# Side-chain changes in a nanobody against a bacterial four-helix bundle

The target, a bacterial four-helix bundle protein: MKRVYELDVYKLAESLSDMIWHDFDKWNKKVQYTVGYQIIRSSDSIAANIAEGYGRYTPADRKKFYLYSRGSLEETKTWLRKLIRRNVLSESTAKEYKTIIDKLGPKLNAFINSTKA

The starting binder, a nanobody: QVQLAESGGGLVQAGGSLRLSCAASGRNVIVNFMGWFRQAPGKERDFVAGIDVKHGVTYYADSVKGRFTITRDNYKNTLYLQMDSLKPEDTAVYYCKGKFTSISNGRQFDVWGQGTLVTVSS

The predicted pose of the binder on its target:
């Protein structure tokens, strides 16, 4: 059985959250203490919930946490929308994030669906 | 303290191929991400493809999937973009971008190259 850190879905989730972490340092303090704080929490939760589910014994428990991960991805999208609308992210950066999320989303859905509960 | 130098642009017929290179120069940095962006006349700079170096994952914009391949020479910190089945719509200035962390002070920063022109004629 693979370690959680070897799963493609986990790598994609960490890629997203670490890219947000990288860009966070460039934001002004108002953003960092508001939406920036929220997006760090939600984006880190994507991978954290995958890891927690992966450590659970029953398929039903595992799937529950994978669904929480998908919820955290949707929350992250919401905070990204706010960053875009508030002109914190350039359009090129926004398109970069969209491309990352478009790969992660389907992979996470497939991962959830492969978990029989 | 990091500089990016693109090369490999030029004029090519539709259906043809080009390979772009981006050499990263600089010391005492961790390479987090490297990617290609492009800007067509009158348009905003758009994401093309990228490699998350730390996590070993690649990303492609939908418009280039299956036609473009991004690779990186781990030894030389050189990024490549193999562009096959080129279309007139691919005509743009192609920019290399890197996301780095300075080892000496931990600062995270981005660097853009100067750009290389790709023209695809019909």
């Amino acid at each position: 059985m693979k370690r959680v850190y070897e799963l493609d879905v986990y790598k994609l989730a960490e890629s997203l959250s670490d890219m947000i972490w990288h860009d966070f340092d460039k934001w002004n303090k108002k953003v960092q203490y508001t939406v920036g704080y929220q997006i760090i929490r939600s984006s880190d939760s994507i991978a954290a919930n995958i890891a927690e589910g992966y450590g659970r014994y029953t398929p039903a428990d595992r799937k529950k946490f994978y669904l929480y991960s998908r919820g955290s991805l949707e929350e992250t999208k919401t905070w990204l929308r706010k960053l875009i609308r508030r002109n914190v992210l350039s359009e090129s950066t926004a398109k970069e994030y969209k491309t990352i999320i478009d790969k992660l989303g389907p992979k996470l859905n497939a991962f959830i669906n492969s978990t029989k509960a | 303290q990091v500089q990016l130098a693109e090369s490999g642009g030029g004029l090519v017929q539709a259906g043809g191929s080009l390979r772009l290179s981006c050499a990263a120069s600089g010391r005492n940095v961790i390479v987090n991400f490297m990617g290609w962006f492009r800007q067509a006349p009158g348009k905003e700079r758009d994401f093309v493809a990228g490699i998350d170096v730390k996590h070993g994952v690649t990303y492609y914009a939908d418009s280039v999937k299956g036609r473009f391949t991004i690779t990186r020479d781990n030894y030389k910190n050189t990024l490549y973009l193999q562009m096959d089945s080129l279309k007139p719509e691919d005509t743009a200035v192609y920019y290399c971008k890197g996301k780095f962390t300075s080892i000496s002070n931990g600062r995270q920063f981005d660097v853009w190259g100067q750009g290389t022109l790709v023209t695809v004629s019909s």

Numbering runs sequentially along each chain, not by an antibody scheme. The structures and binding effects described here are plausible, but all are predicted rather than measured.

The site spans two helical stretches of the target. One presents L12, S15, M19 and H22 among the acidic E14, D18 and D23, and the other presents K95, E96, T99, I100 and K103. The binder's CDR2 reaches across both, its CDR3 lies near target H22, and its framework rests against the second stretch. Every change below is in the binder, and each variant is built on the current lead, initially the starting sequence.

## H55T

Binder H55, in CDR2, packs against target E14, S15 and D18 and hydrogen-bonds to D18. For the H55T variant, predicted affinity falls sharply. No reliable complex emerges, so new contacts cannot be read. Threonine is probably too short to replace the ring's packing and polar reach. The lead stands.

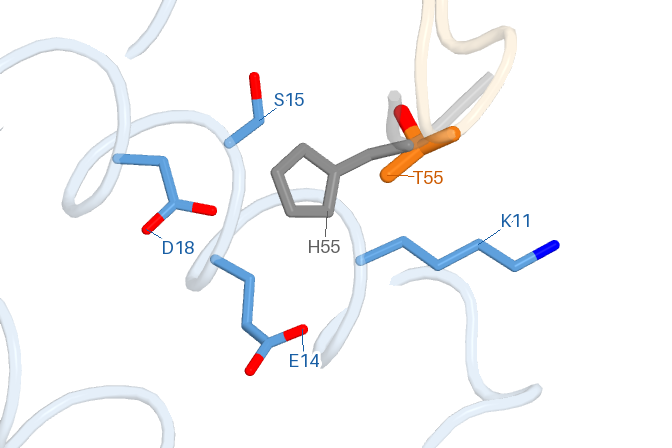
H55T overlaid on the lead's pose near target K11, E14, S15 and D18, with the old side chain gray, the new one orange and target residues blue. These views use one predicted model apiece and draw its polar contacts as dashes; the text counts only contacts that most of the models share.

## D52N, Y59R and K97G

Binder D52 and Y59, in CDR2, both hydrogen-bond to target S15, and Y59 also lies against target L12, I100 and K103. Binder K97, in CDR3, forms a salt bridge with target E96. The model expects binding to drop steeply and cannot place the variant convincingly. Losing an aromatic ring and a salt bridge could each be costly, but their effects cannot be separated.

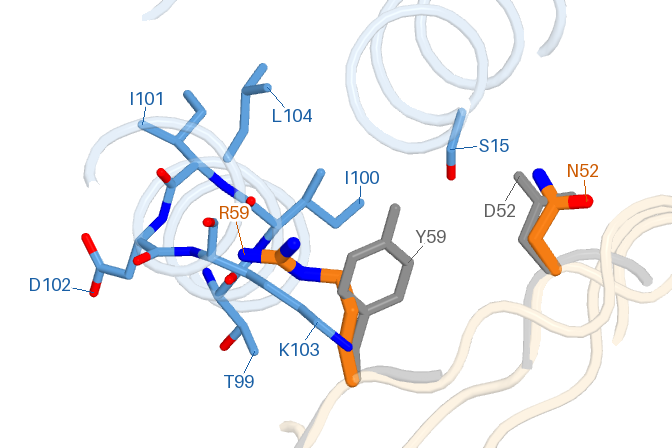
Y59R and D52N overlaid on the lead's pose, near target S15, T99, I100 and K103.

## H55K, K99Y and Q108Y

Besides H55, this variant alters CDR3. There, binder K99 packs against target M19 and H22 and pairs with D23 and E96, while binder Q108 rests on target H22. In the model, it behaves as a severely compromised binder, with no dependable pose. Both loops are disturbed at once, so no single change can be blamed.

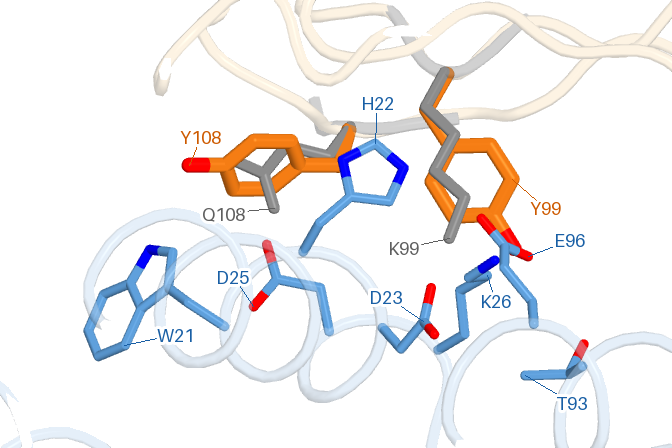
K99Y and Q108Y overlaid on the lead's pose, near target W21, H22, D23 and E96.

## F100M, Q108L and D110Y

All three binder residues meet target H22: F100 grazes it, Q108 packs against it and D110 hydrogen-bonds to it. D110 also pairs with target K26, though it sits near the like-charged D23. Relative to the current lead, this set is predicted to strongly disfavor complex formation, and the docking is uncertain. Greasier side chains may be a poor match for this polar patch.

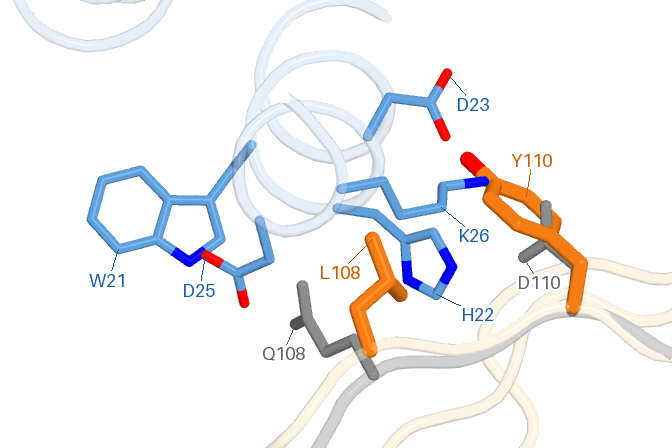
D110Y and Q108L overlaid on the lead's pose, near target H22, D23, D25 and K26.

## F100Y

Binder F100 only brushes target H22, and this change adds a hydroxyl to its ring. Taken on its own, F100Y appears to favor binding in the model, and it becomes the current lead.

Y100 still makes only glancing contact, and the differences lie elsewhere. Binder F33 gains packing on target D18, while binder H55 leaves target S15, packs on K11 and hydrogen-bonds to E14. Binder K54 loses its salt bridge to target D18, and binder E44 stops packing on target E91. A subtle reseating is possible, but the local contacts do not explain the gain.

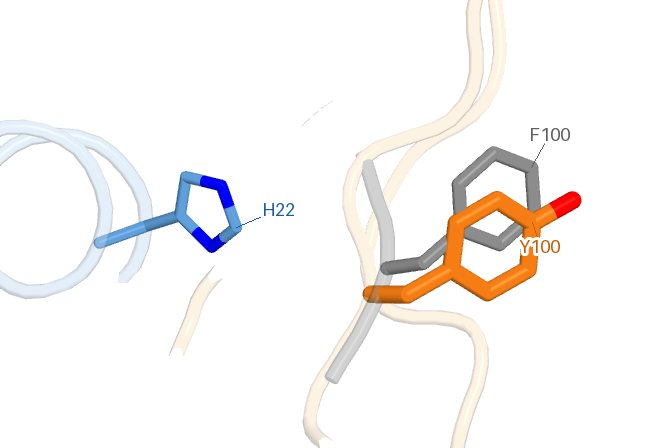
F100Y beside target H22.

## V57A

In this lead, binder V57 in CDR2 lightly touches target K11, L12 and K103. For V57A, computed affinity falls far below the lead's, and no trustworthy pose remains. Such light contacts hardly account for that. The branched side chain may help shape CDR2 or shelter target L12. Valine stays.

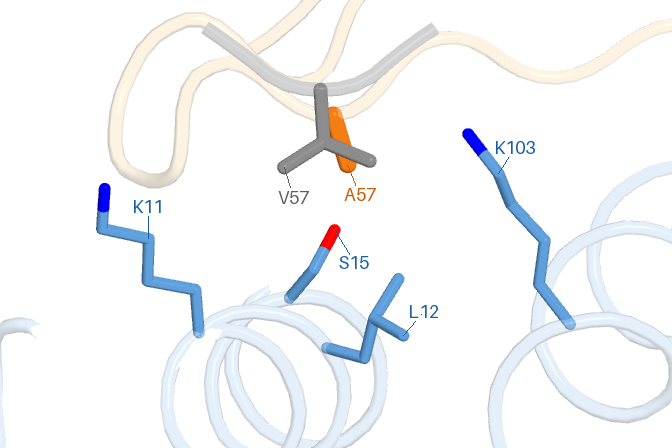
V57A overlaid on the lead's pose, near target K11, L12, S15 and K103.

## D110N

Binder D110 retains its hydrogen bond to target H22 and its salt bridge to K26, with D23 nearby. For D110N, the model expects a large loss of binding and finds no settled complex. Asparagine preserves the size while removing the charge, which suggests that attraction to target K26 outweighs repulsion from D23.

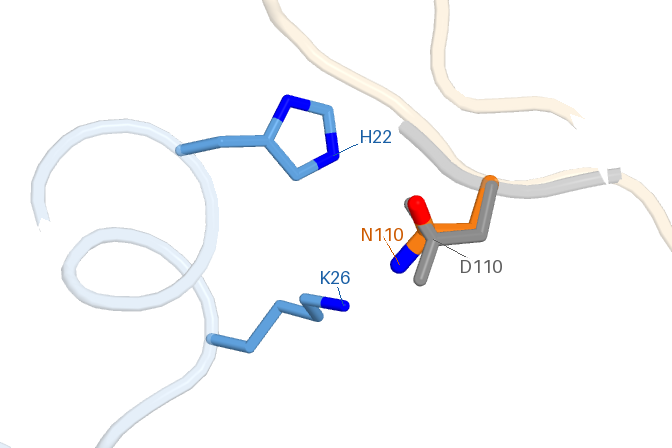
D110N overlaid on the lead's pose, near target H22 and K26.

## H55K, Y59Q and D110S

Binder H55 now engages target K11 and E14. Binder Y59 covers target L12, T99, I100 and K103 and bonds to S15, while binder D110 holds target H22 and K26. This variant behaves as a much poorer binder in the prediction, without a credible pose. Losing the charge at 110 might suffice, given D110N, although two rings disappear as well.

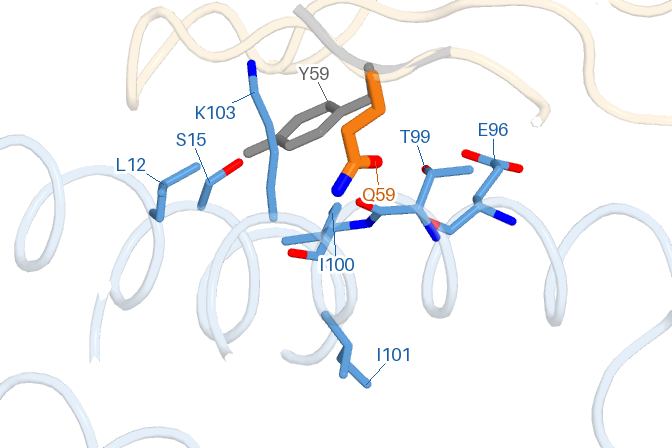
Y59Q overlaid on the lead's pose, near target L12, S15, T99, I100 and K103.

## F33H, K99Y and Q108R

Binder F33, in CDR1, packs on target D18 and M19. Binder K99 pairs with target D23 and E96 and lies on M19 and H22, while binder Q108 contacts target H22 and D25. Together, these changes seem to leave predicted complex formation about the same, so the lead is kept.

H33 keeps target M19 and hydrogen-bonds to S15. Y99 packs on target H22 and hydrogen-bonds to E96, while R108 packs on target W21 and H22 and forms a salt bridge with D25. These new polar contacts may offset the lysine's lost salt bridges.

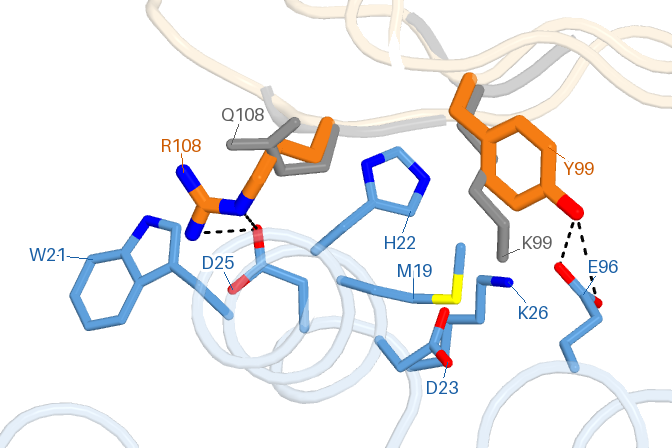
K99Y and Q108R near target W21, H22, D25 and E96.

## D52E, Y59T and F109Y

Binder D52 and Y59 share target S15, with Y59 spanning both helical stretches, and binder F109 in CDR3 just grazes target H22. Taken together, these changes appear to strongly disfavor modelled binding, leaving the pose unresolved. A longer acid may overshoot the serine and threonine may leave a gap, though neither is tested alone.

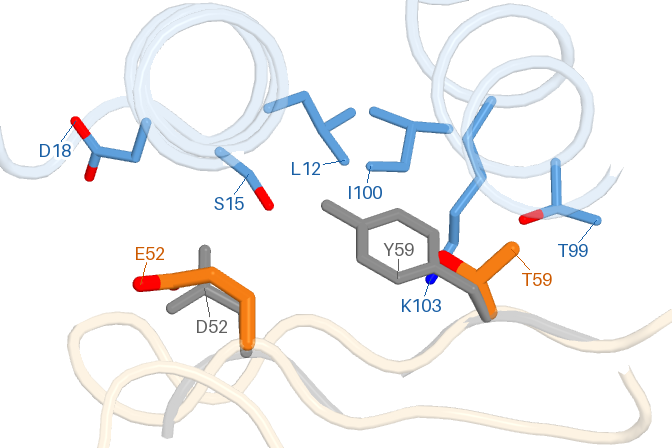
Y59T and D52E overlaid on the lead's pose, near target L12, S15, D18 and I100.

## K99L

Binder K99 lays its chain along target M19 and H22 and its charge beside D23 and E96, close to K26. For K99L, predicted affinity falls, and the change is dropped.

Leucine keeps only the packing on target H22. Binder F33, F37 and F47 also lose contact with target D18, S92 and K95, respectively. Unlike lysine or tyrosine, leucine offers the acidic residues no polar partner, which probably loosens the fit.

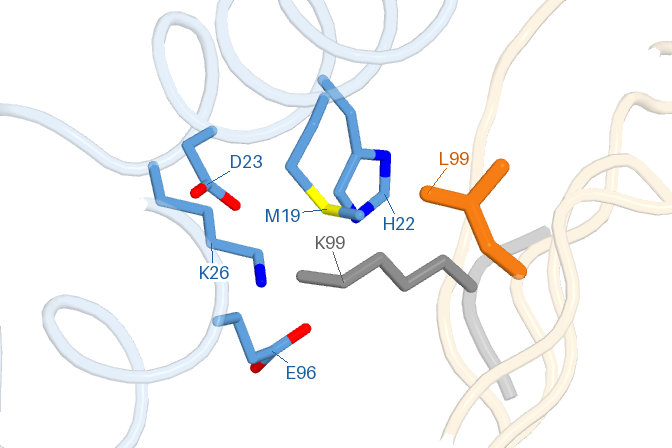
K99L near target M19, H22, D23 and E96.

## H55Y

Binder H55 packs on target K11 and E14 and hydrogen-bonds to E14. For H55Y, the model expects binding to hold roughly steady, and the lead is unchanged.

Tyrosine reproduces those contacts, although binder Y59 slips off target L12 and K103 and binder D62 loses a salt bridge to target K98. Set against threonine, this suggests that the position suits a ring with a polar edge.

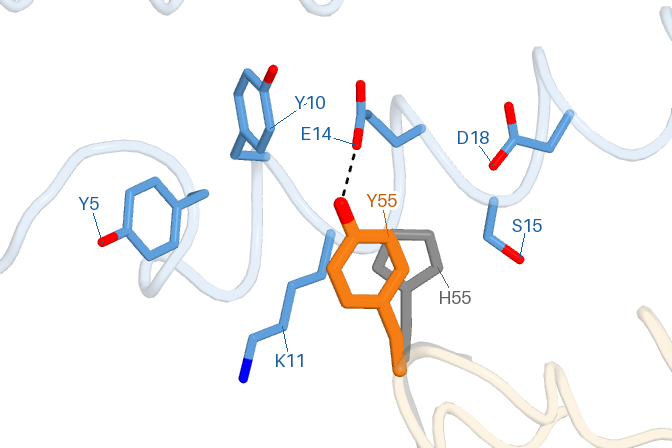
H55Y near target K11, E14, S15 and D18.

## D52Q, T58N and Y59Q

Binder D52 and Y59 converge on target S15, and binder T58, also in CDR2, makes a backbone hydrogen bond to target K103. The variant is predicted to behave as a far weaker binder and has no well-defined pose. Amides can still hydrogen-bond, but they probably cannot replace the broad packing surface of Y59. The contributions remain entangled.

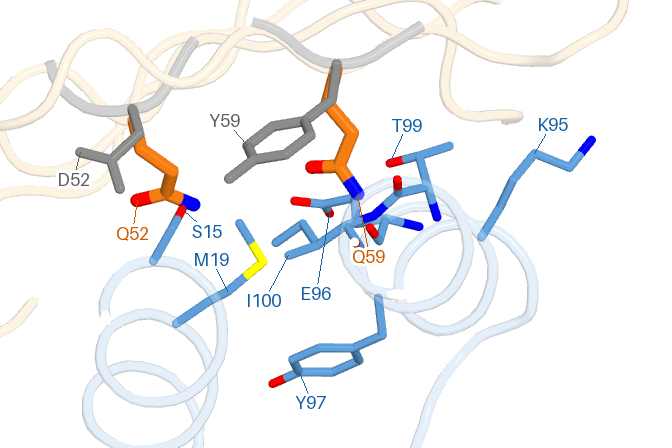
Y59Q and D52Q overlaid on the lead's pose, near target S15, M19, T99 and I100.

## V29A, H55Y and Q108N

Binder V29, in CDR1, has no persistent target contact. Binder H55 engages target K11 and E14, while binder Q108 packs on target H22 and D25 and hydrogen-bonds to H22. Relative to the current lead, this combination seems to favor complex formation in the model, and all three changes are carried forward.

A29 stays off the target, and Y55 brings the same contacts and losses as before. The shorter N108 still packs on target H22 but directs its hydrogen bond to D25. Since H55Y alone is about neutral, the gain probably involves Q108N, V29A or an interplay among the three.

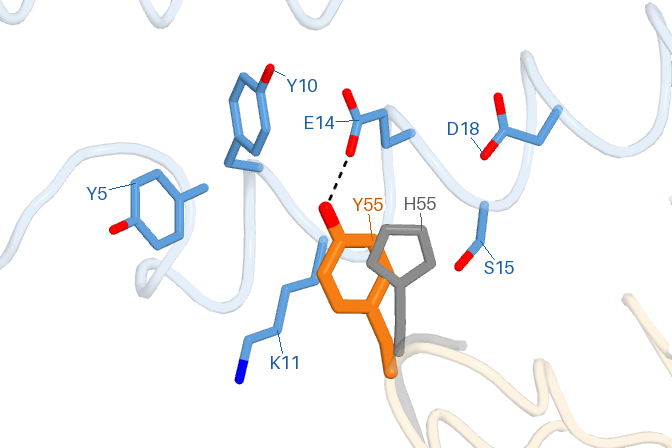
H55Y in this combination, near target K11, E14, S15 and D18.

## D52Y, Y55D and Y59N

In the new lead, binder D52 bonds to target S15, binder Y55 meets target K11 and E14, and binder Y59 packs on target M19, T99 and I100. As a group, these changes appear to weaken predicted binding greatly, and the model cannot seat the variant reliably. Plausible causes include crowding at target S15, an acid facing target E14 and the loss of both existing rings.

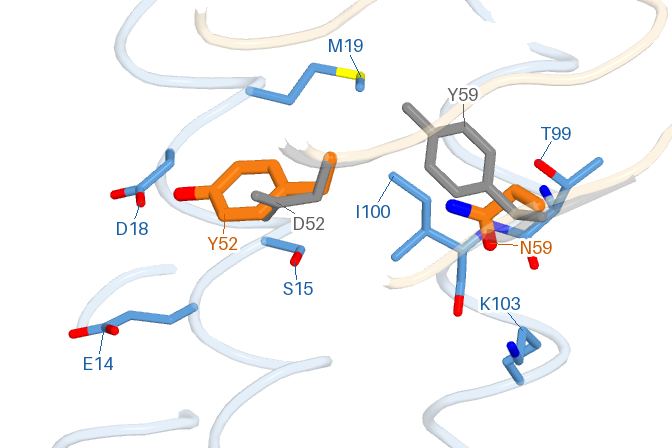
Y59N and D52Y overlaid on the lead's pose, near target S15, M19, T99 and I100.

## K99R, I103R and S104R

Binder K99 packs on target M19 and H22 and, in this lead, pairs with D23 but not E96. Binder I103 and S104, also in CDR3, make no lasting target contact. For this variant, predicted affinity rises, and it takes over as the current lead.

R99 keeps the packing and forms salt bridges to both target D23 and E96, and binder K97 regains E96 too. The broad guanidinium group plausibly spans these acids better than lysine. R103 and R104 stay clear of the target, but indirect effects are possible, so K99R cannot take sole credit.

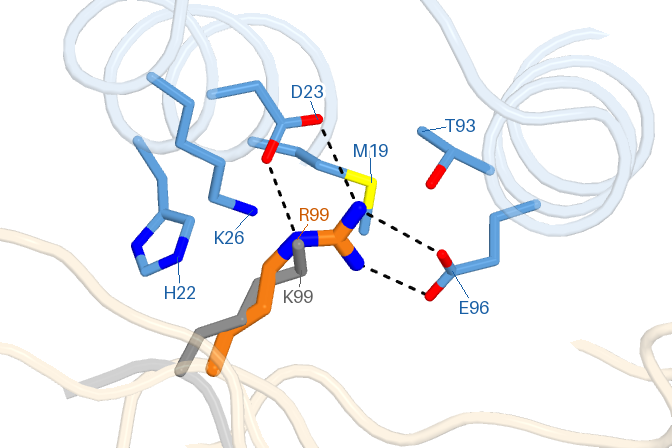
K99R near target M19, H22, D23, K26 and E96.

## The resulting design and what the target wants

The best design overall carries V29A, H55Y, K99R, F100Y, I103R, S104R and Q108N. It is predicted to bind far better than the start, with a confidently modelled interface.

Its sequence: QVQLAESGGGLVQAGGSLRLSCAASGRNAIVNFMGWFRQAPGKERDFVAGIDVKYGVTYYADSVKGRFTITRDNYKNTLYLQMDSLKPEDTAVYYCKGRYTSRRNGRNFDVWGQGTLVTVSS

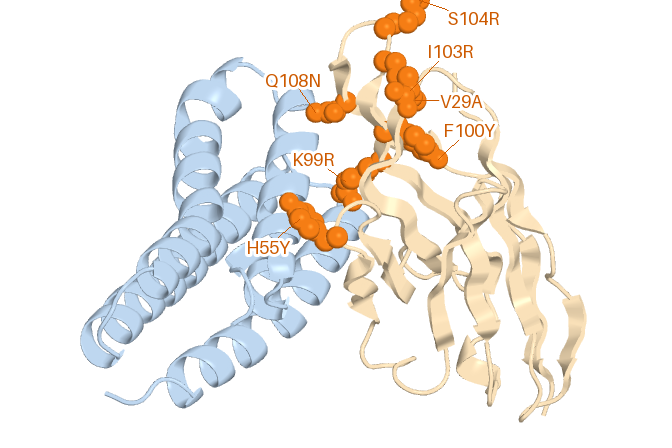
The whole final complex, with the target pale blue, the binder pale orange and side chains that differ from the start as orange spheres.

In CDR2, the predictions favor a polar aromatic, histidine or tyrosine, at binder position 55 against target K11 and E14. They also favor keeping binder V57 beside target L12, and binder D52 and Y59 at target S15, with the tyrosine ring covering target L12 and I100. The evidence for D52 and Y59 comes only from combined changes.

In CDR3, they favor complementary charges: a long basic side chain at binder 99 for target D23 and E96, and aspartate at binder 110 for target K26. Tyrosine is preferred to phenylalanine at binder 100, and a polar residue at binder 108 suits target H22 and D25. Around these, the models retain binder F33 on target M19, K97 against target E96, and framework F37, D46 and F47 along target S92 to T99, though none is tested alone.

The changes to avoid, by these predictions, are shrinking binder 55 or 57, making 99 purely hydrophobic, neutralizing 110, and replacing Y59 together with its CDR2 neighbors.